Designing a minibinder against bacterioferritin

The binder covers a largely helical surface of bacterioferritin, an iron-storage protein, here from Bacillota. Nonpolar side chains lie among polar ones along these helices, and neighboring loops complete the site.

Target sequence: MTIDQIINLLNLDLSWEYAAMIQYIQHASLLTGPEYFAIINEELQHAQDEHEHAVRLTDKIQYLGGFPTVNVQEIKTSLSNVEMLRQDLQAEYDALHRYLQRIEQLEALKLYDVAQVIREIALVEQGHIIDLEKSLGIQKVR

Starting binder, with 65 residues and three helices: DAARRELLRRARRRAERFRRRLRAFFDSNPDIIRVILKHQGGLSADQWAEQLKEQHLQQLLEELQ

Folding the sequences together gives this model.
């Protein structure tokens, strides 16, 4: 894998971070009902976390000599509260999967400092997964 | 009918709330948003938030069908 190839993959990650920011803000605005009231604030905090991830990714892409993408990936929505949370959870699983692959790829290139940033982002995404699984009543597999 | 009109009014209220929150988020996070807006053909923050609102509203109306 070349440096240009890893830059392209980090830009893919960045484009999904943009989508996640906007999707969380959308879902926070759509969630209704008293049982979802606390979840609205969590969704807004998740959106702010995704913005921080985008800032860190742009910094590392520039560090590697790339140009940060401005593409925004597809944003999903629903009229169903539960389905919106499932959409968020699926996006988080997909993001964690990409970041775990990214860490391996970056370490194979000896880019340990960039890989450390990706580890820190992945840790936050795992926290989002735990929050969403609790909100959906999903039991963890041990 | 009346049930359908109420669902449409709710969808429009939700879409407008989304637009307002999105605009506030853009104001709080200007550097990255400025870069993205250049890609969106030089749209203002208001124009982009409105575009995303209309896309969202279209998706909701299709789901109601």
């Amino acid at each position: 894998m070349t440096i240009d190839q890893i830059i392209n993959l980090l830009n893919l990650d960045l484009s999904w971070e943009y989508a996640a920011m906007i999707q969380y803000i959308q879902h926070a605005s759509l969630l209704t009902g008293p049982e979802y009231f606390a979840i609205i604030n969590e969704e807004l905090q998740h959106a702010q976390d995704e913005h921080e991830h985008a800032v860190r990714l742009t910094d590392k892409i520039q560090y590697l000599g790339g140009f940060p993408t401005v593409n925004v990936q597809e944003i999903k929505t629903s009229l169903s509260n539960v389905e919106m949370l499932r959409q968020d959870l699926q996006a988080e699983y997909d993001a964690l999967h990409r970041y775990l692959q990214r860490i391996e790829q970056l370490e194979a290139l000896k880019l340990y400092d960039v890989a450390q940033v990706i580890r820190e982002i992945a840790l936050v995404e795992q926290g989002h997964i735990i929050d969403l699984e609790k909100s959906l009543g999903i039991q963890k597999v041990r | 009918d009346a049930a359908r009109r109420e669902l449409l009014r709710r969808a429009r209220r939700r879409a407008e709330r989304f637009r307002r929150r999105l605009r506030a988020f853009f104001d709080s996070n200007p550097d990255i948003i400025r870069v993205i807006l250049k890609h969106q053909g030089g749209l203002s923050a208001d124009q982009w938030a409105e575009q995303l609102k209309e896309q969202h509203l279209q998706q909701l109306l299709e789901e109601l069908q």

All structures and effects on binding described here are computed, not measured, and reflect how a model rates each interface. Each step makes one or more substitutions in the running best. Target residues are always identified as such, and all others belong to the binder.

What does I36L do in helix 2? It scores about level with the starting design and is not kept. Isoleucine rests against target Y18, while leucine also reaches target V70. That extra nonpolar contact brings no evident benefit at this step.

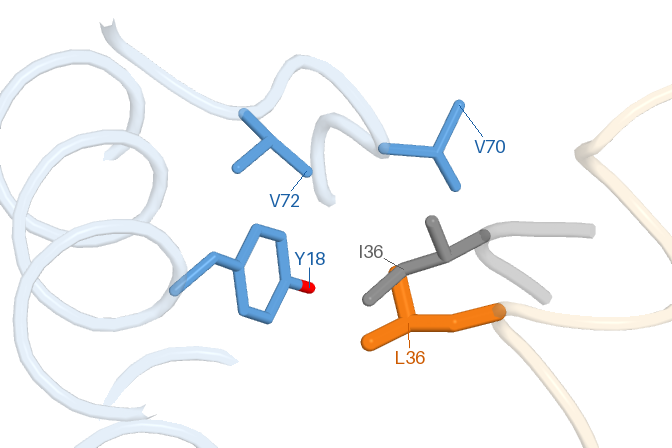
I36L near target Y18, V70 and V72, with the old side chain gray, the new one orange and target residues blue. In every panel, a dashed line is a polar contact in that particular model; the description keeps to bonds found in a majority of the models.

How does L22Q fare in helix 1? It is predicted to destabilize the complex and is dropped. L22 lies against target I22 and I25, whereas the variant cannot be placed reliably. These hydrocarbon side chains offer an amide no hydrogen bonds, which probably counts against glutamine.

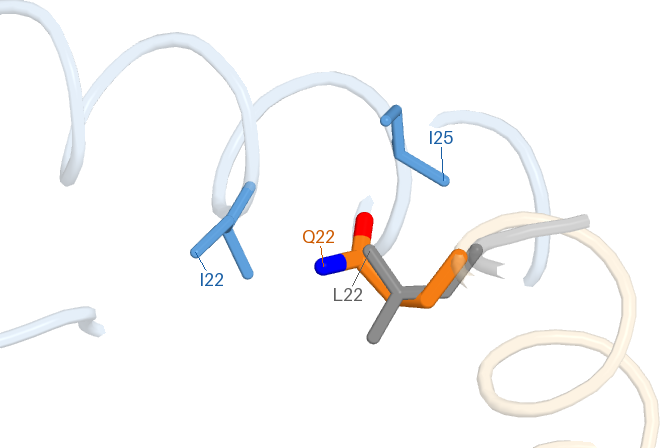
L22Q laid onto the earlier pose, beside target I22 and I25.

What about L22Y at the same position? It scores below the running best, so leucine stays. Again the model finds no dependable binding arrangement. Tyrosine is bulky and has a polar tip, so the two results together suggest that target I22 and I25 suit a moderately sized nonpolar partner.

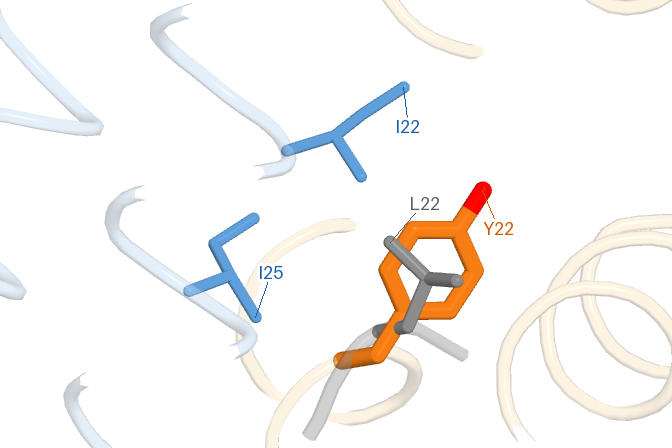
L22Y beside target I22 and I25.

What follows from F25D in helix 1? The substitution is predicted to destabilize the complex and is discarded. The phenylalanine ring spans target M21, I25, A47, Q48 and H51, and with aspartate the binder's placement is uncertain. A short, charged side chain probably covers this surface poorly and is costly to remove from water.

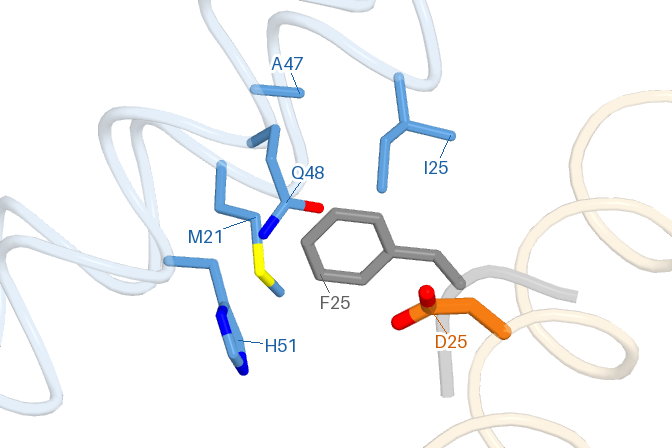
F25D among target M21, I25, A47, Q48 and H51.

How do R17Y, H39M and E63W, one in each helix, work together? They score below the running best and are set aside. Originally, R17 hydrogen-bonds to the backbone of target S29, H39 touches target V70, and E63 hydrogen-bonds to target S78 and the backbone of target L79. Disrupting those bonds could matter, but the variant's contacts are uncertain and no single substitution can be blamed.

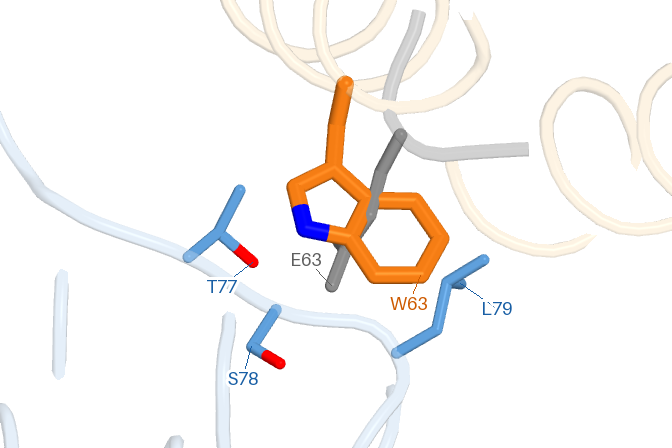
E63W beside target T77, S78 and L79.

What happens with F18Y in helix 1 plus Q59S and L64D in helix 3? The set is predicted to destabilize the complex and is not kept. F18 sits against target I22, I25 and Q26, Q59 against target T77, and L64 against target L79. The variant has no trustworthy pose. Putting a hydroxyl and a charge at largely nonpolar contacts may be costly, though the effects cannot be separated.

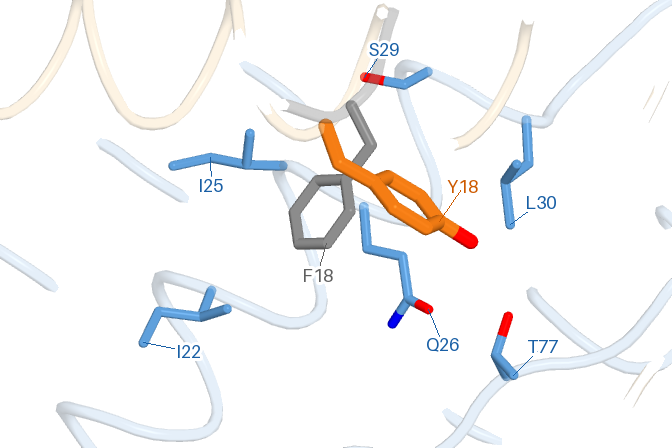
F18Y laid onto the earlier pose, near target I22, I25, Q26 and L30.

What does H56N do in helix 3? It scores far above the starting design and becomes the running best. Histidine hydrogen-bonds to target Q26 and T77. Asparagine preserves both bonds and still lies against target Q26, but gives up the ring's packing with target L30 and T77. The smaller amide may satisfy the same partners with less crowding.

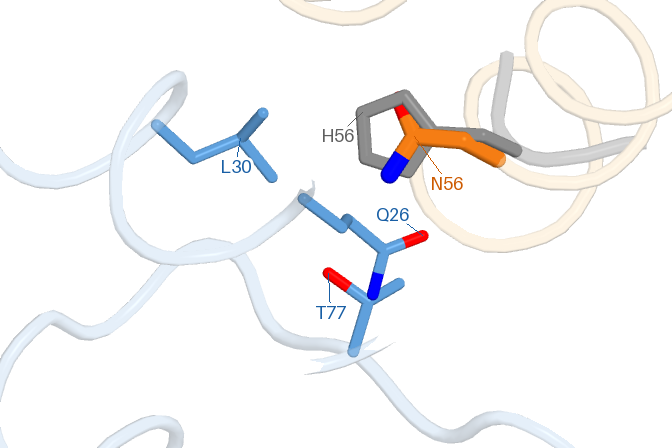
H56N with target Q26, L30 and T77.

How does the design respond to F25N, V35A and N56E, spread over its three helices? It scores far below the running best, and all three are dropped. With no reliable placement, the explanation rests on the old contacts. F25N removes the ring covering target M21 and I25, V35A trims a side chain that only grazes target V70, and N56E puts a longer acid by target Q26 and T77. Earlier steps make positions 25 and 56 the likelier causes.

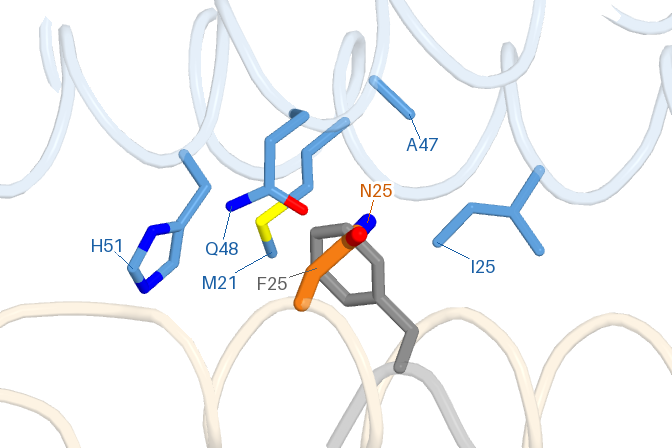
F25N laid onto the earlier pose, among target M21, I25, A47, Q48 and H51.

What is the effect of I32M in helix 2? It is predicted to destabilize the complex strongly, so isoleucine stays. I32 nestles among target Y18, H51, A54, V55 and T58, and methionine loses the last of these. Hydrogen bonds from R21 to the backbone of target A28 and from N29 to target Q48 also disappear. Branched isoleucine may seat this region better than flexible methionine does.

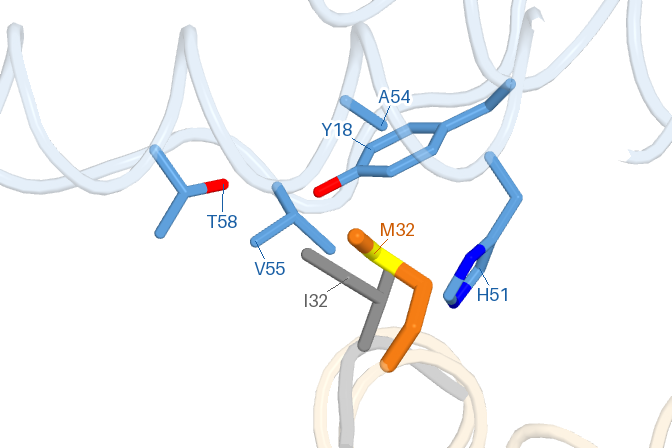
I32M among target Y18, H51, A54, V55 and T58.

What does I36L do with N56 in place? It scores above the running best and is carried forward. Leucine again keeps target Y18 and adds target V70. Elsewhere, R14 gains a hydrogen bond to target T32, R21 loses its bond to the backbone of target A28, and I32 leaves target A54. The same substitution made no clear difference earlier, so its value appears to depend on the rest of the binder.

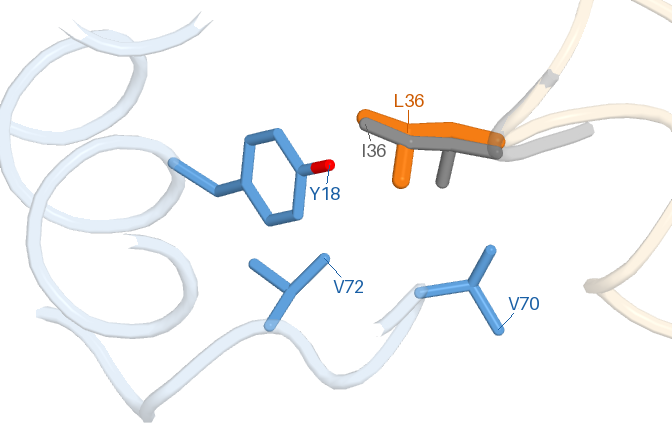
I36L beside target Y18, V70 and V72.

How does Q59E fare in helix 3? It scores far below the running best and is discarded. Both side chains touch target T77, but only glutamine hydrogen-bonds to the backbone of target I75. Glutamate cannot donate such a bond. Its negative charge may also be unwelcome beside this loop.

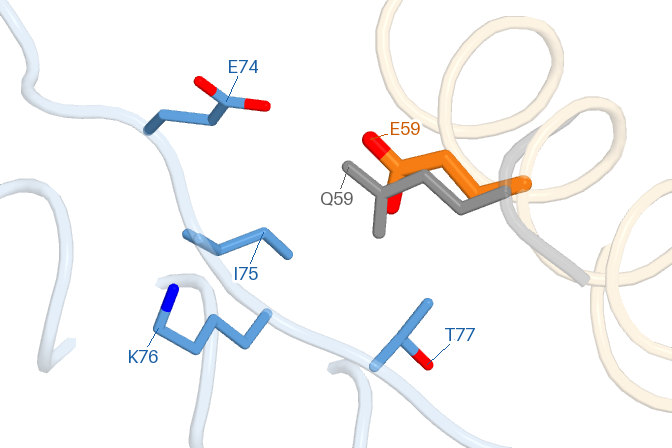
Q59E beside target E74, I75, K76 and T77.

What comes of I32M and R34D in helix 2 with E62A in helix 3? Together they are predicted to destabilize the complex greatly, and none is kept. Position 32 trades target V55 for target M21, while R21 gains contact with target L44. Positions 34 and 62 have no consistent target contact before or after. I32M is a plausible cause given its result alone, though the charge changes may contribute.

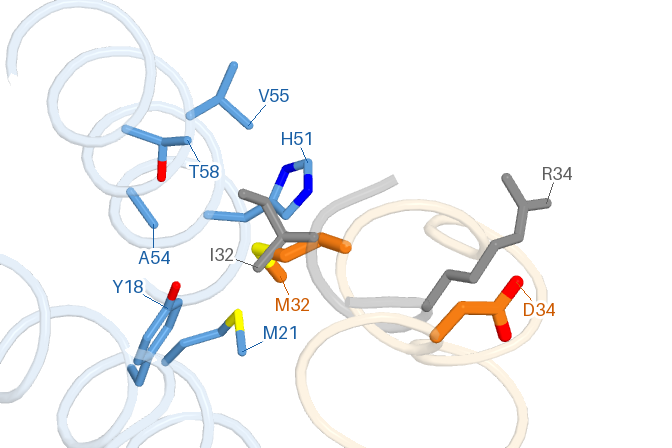
I32M and R34D, with target Y18, M21, H51 and V55.

What about F18H and R21W in helix 1 with I32S in helix 2? The variant scores far below the running best and is dropped. Beforehand, F18 meets target I22, I25 and Q26, R21 meets target S29, and I32 meets target Y18, H51 and V55. Afterward, the binding geometry is unresolved. Making two nonpolar contact residues polar probably hurts, although tryptophan's bulk could also matter.

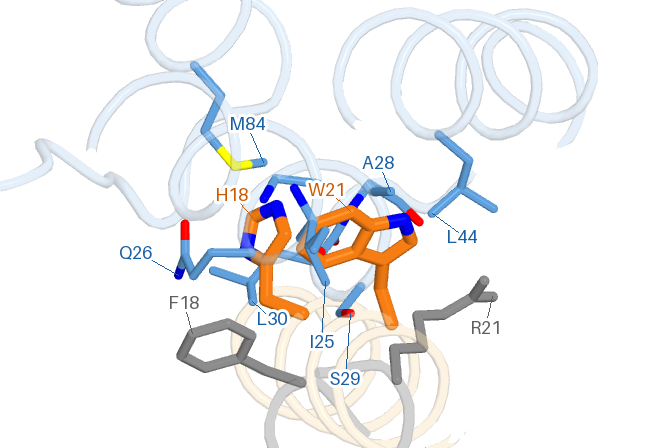
F18H and R21W laid onto the earlier pose, near target I25, Q26, S29 and L44.

What does I33M do in helix 2? It is predicted to destabilize the complex and is not adopted. Isoleucine only brushes target M21, whereas methionine settles against it, and R21 reaches target L44. However, Q59 loses its bond to the backbone of target I75, and L60 parts from target T77. The local gain may come at the expense of helix 3.

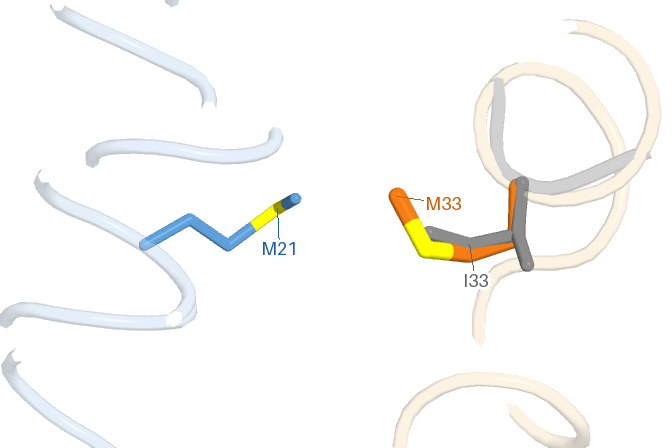
I33M beside target M21.

How do H39G in helix 2 and E63M and L64I in helix 3 perform? They score far above the running best and are all carried forward. Glycine gives up most of the contact with target V70. M63 loses glutamate's hydrogen bonds but lies along target T77, S78 and L79, and I64 retains target L79. Elsewhere, R14 rests against target T32, and R21 leaves target S29 to touch target L44 and bond to the backbone of target A28. Q59 loses its bond to target I75, and L60 its contact with target T77, so neither seems essential. Nonpolar coverage around target L79 may help, but no substitution can be credited individually.

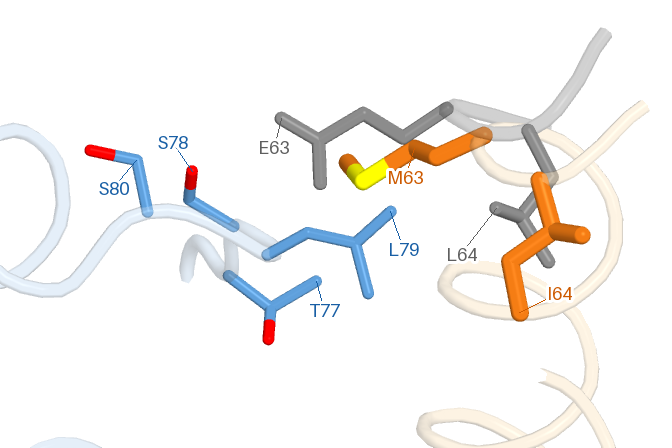
E63M and L64I beside target T77, S78, L79 and S80.

What happens with V35R in helix 2? It is predicted to destabilize the complex strongly, so valine stays. Valine scarcely reaches target V70, while arginine presses against it and the binder shifts. R14 loses its packing with target T32, and R21 its links to target A28 and L44. Accommodating the long, charged side chain may pull helix 1 out of position.

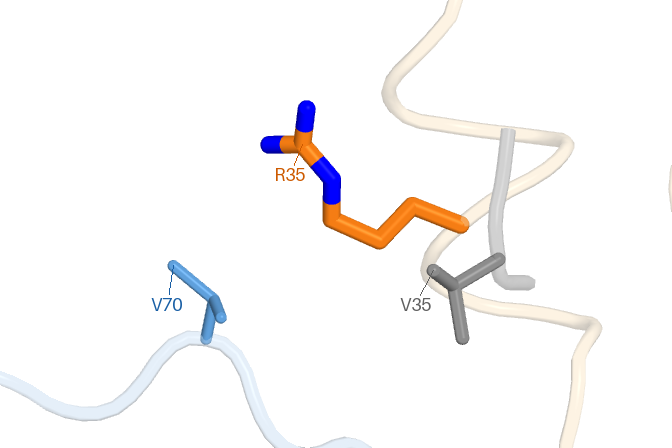
V35R beside target V70, with the old binder laid onto the new pose.

The best design overall carries I36L, H39G, H56N, E63M and L64I. It scores far above the start, and its interface is predicted with confidence.

Final sequence: DAARRELLRRARRRAERFRRRLRAFFDSNPDIIRVLLKGQGGLSADQWAEQLKEQNLQQLLEMIQ

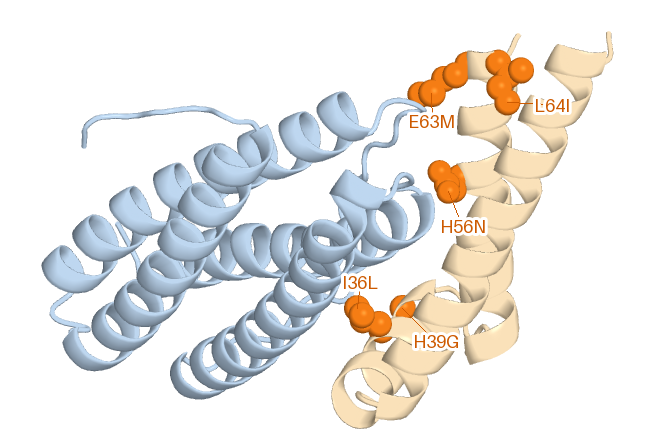
The final complex, with the target pale blue, the binder pale orange and side chains that differ from the start as orange spheres.

The predictions favor a nonpolar center, with F18, L22 and F25 covering the target helix around M21, I22 and I25. Beside it, they favor branched I32 against target Y18, H51 and V55, and L36 bridging target Y18 and V70 when N56 is present. Neutral amides suit positions 56 and 59, near target Q26 and T77. M63 and I64 at target L79 are supported only as a set with G39. Around the edge, R14, R17, R21, N29 and Q40 supply modelled hydrogen bonds, although none is tested alone.

The predictions disfavor polar replacements at positions 22 and 25, methionine at 32 or 33, glutamate at 59 and arginine at 35. An added contact is not enough in itself, so judge each substitution by its predicted effect on the whole interface.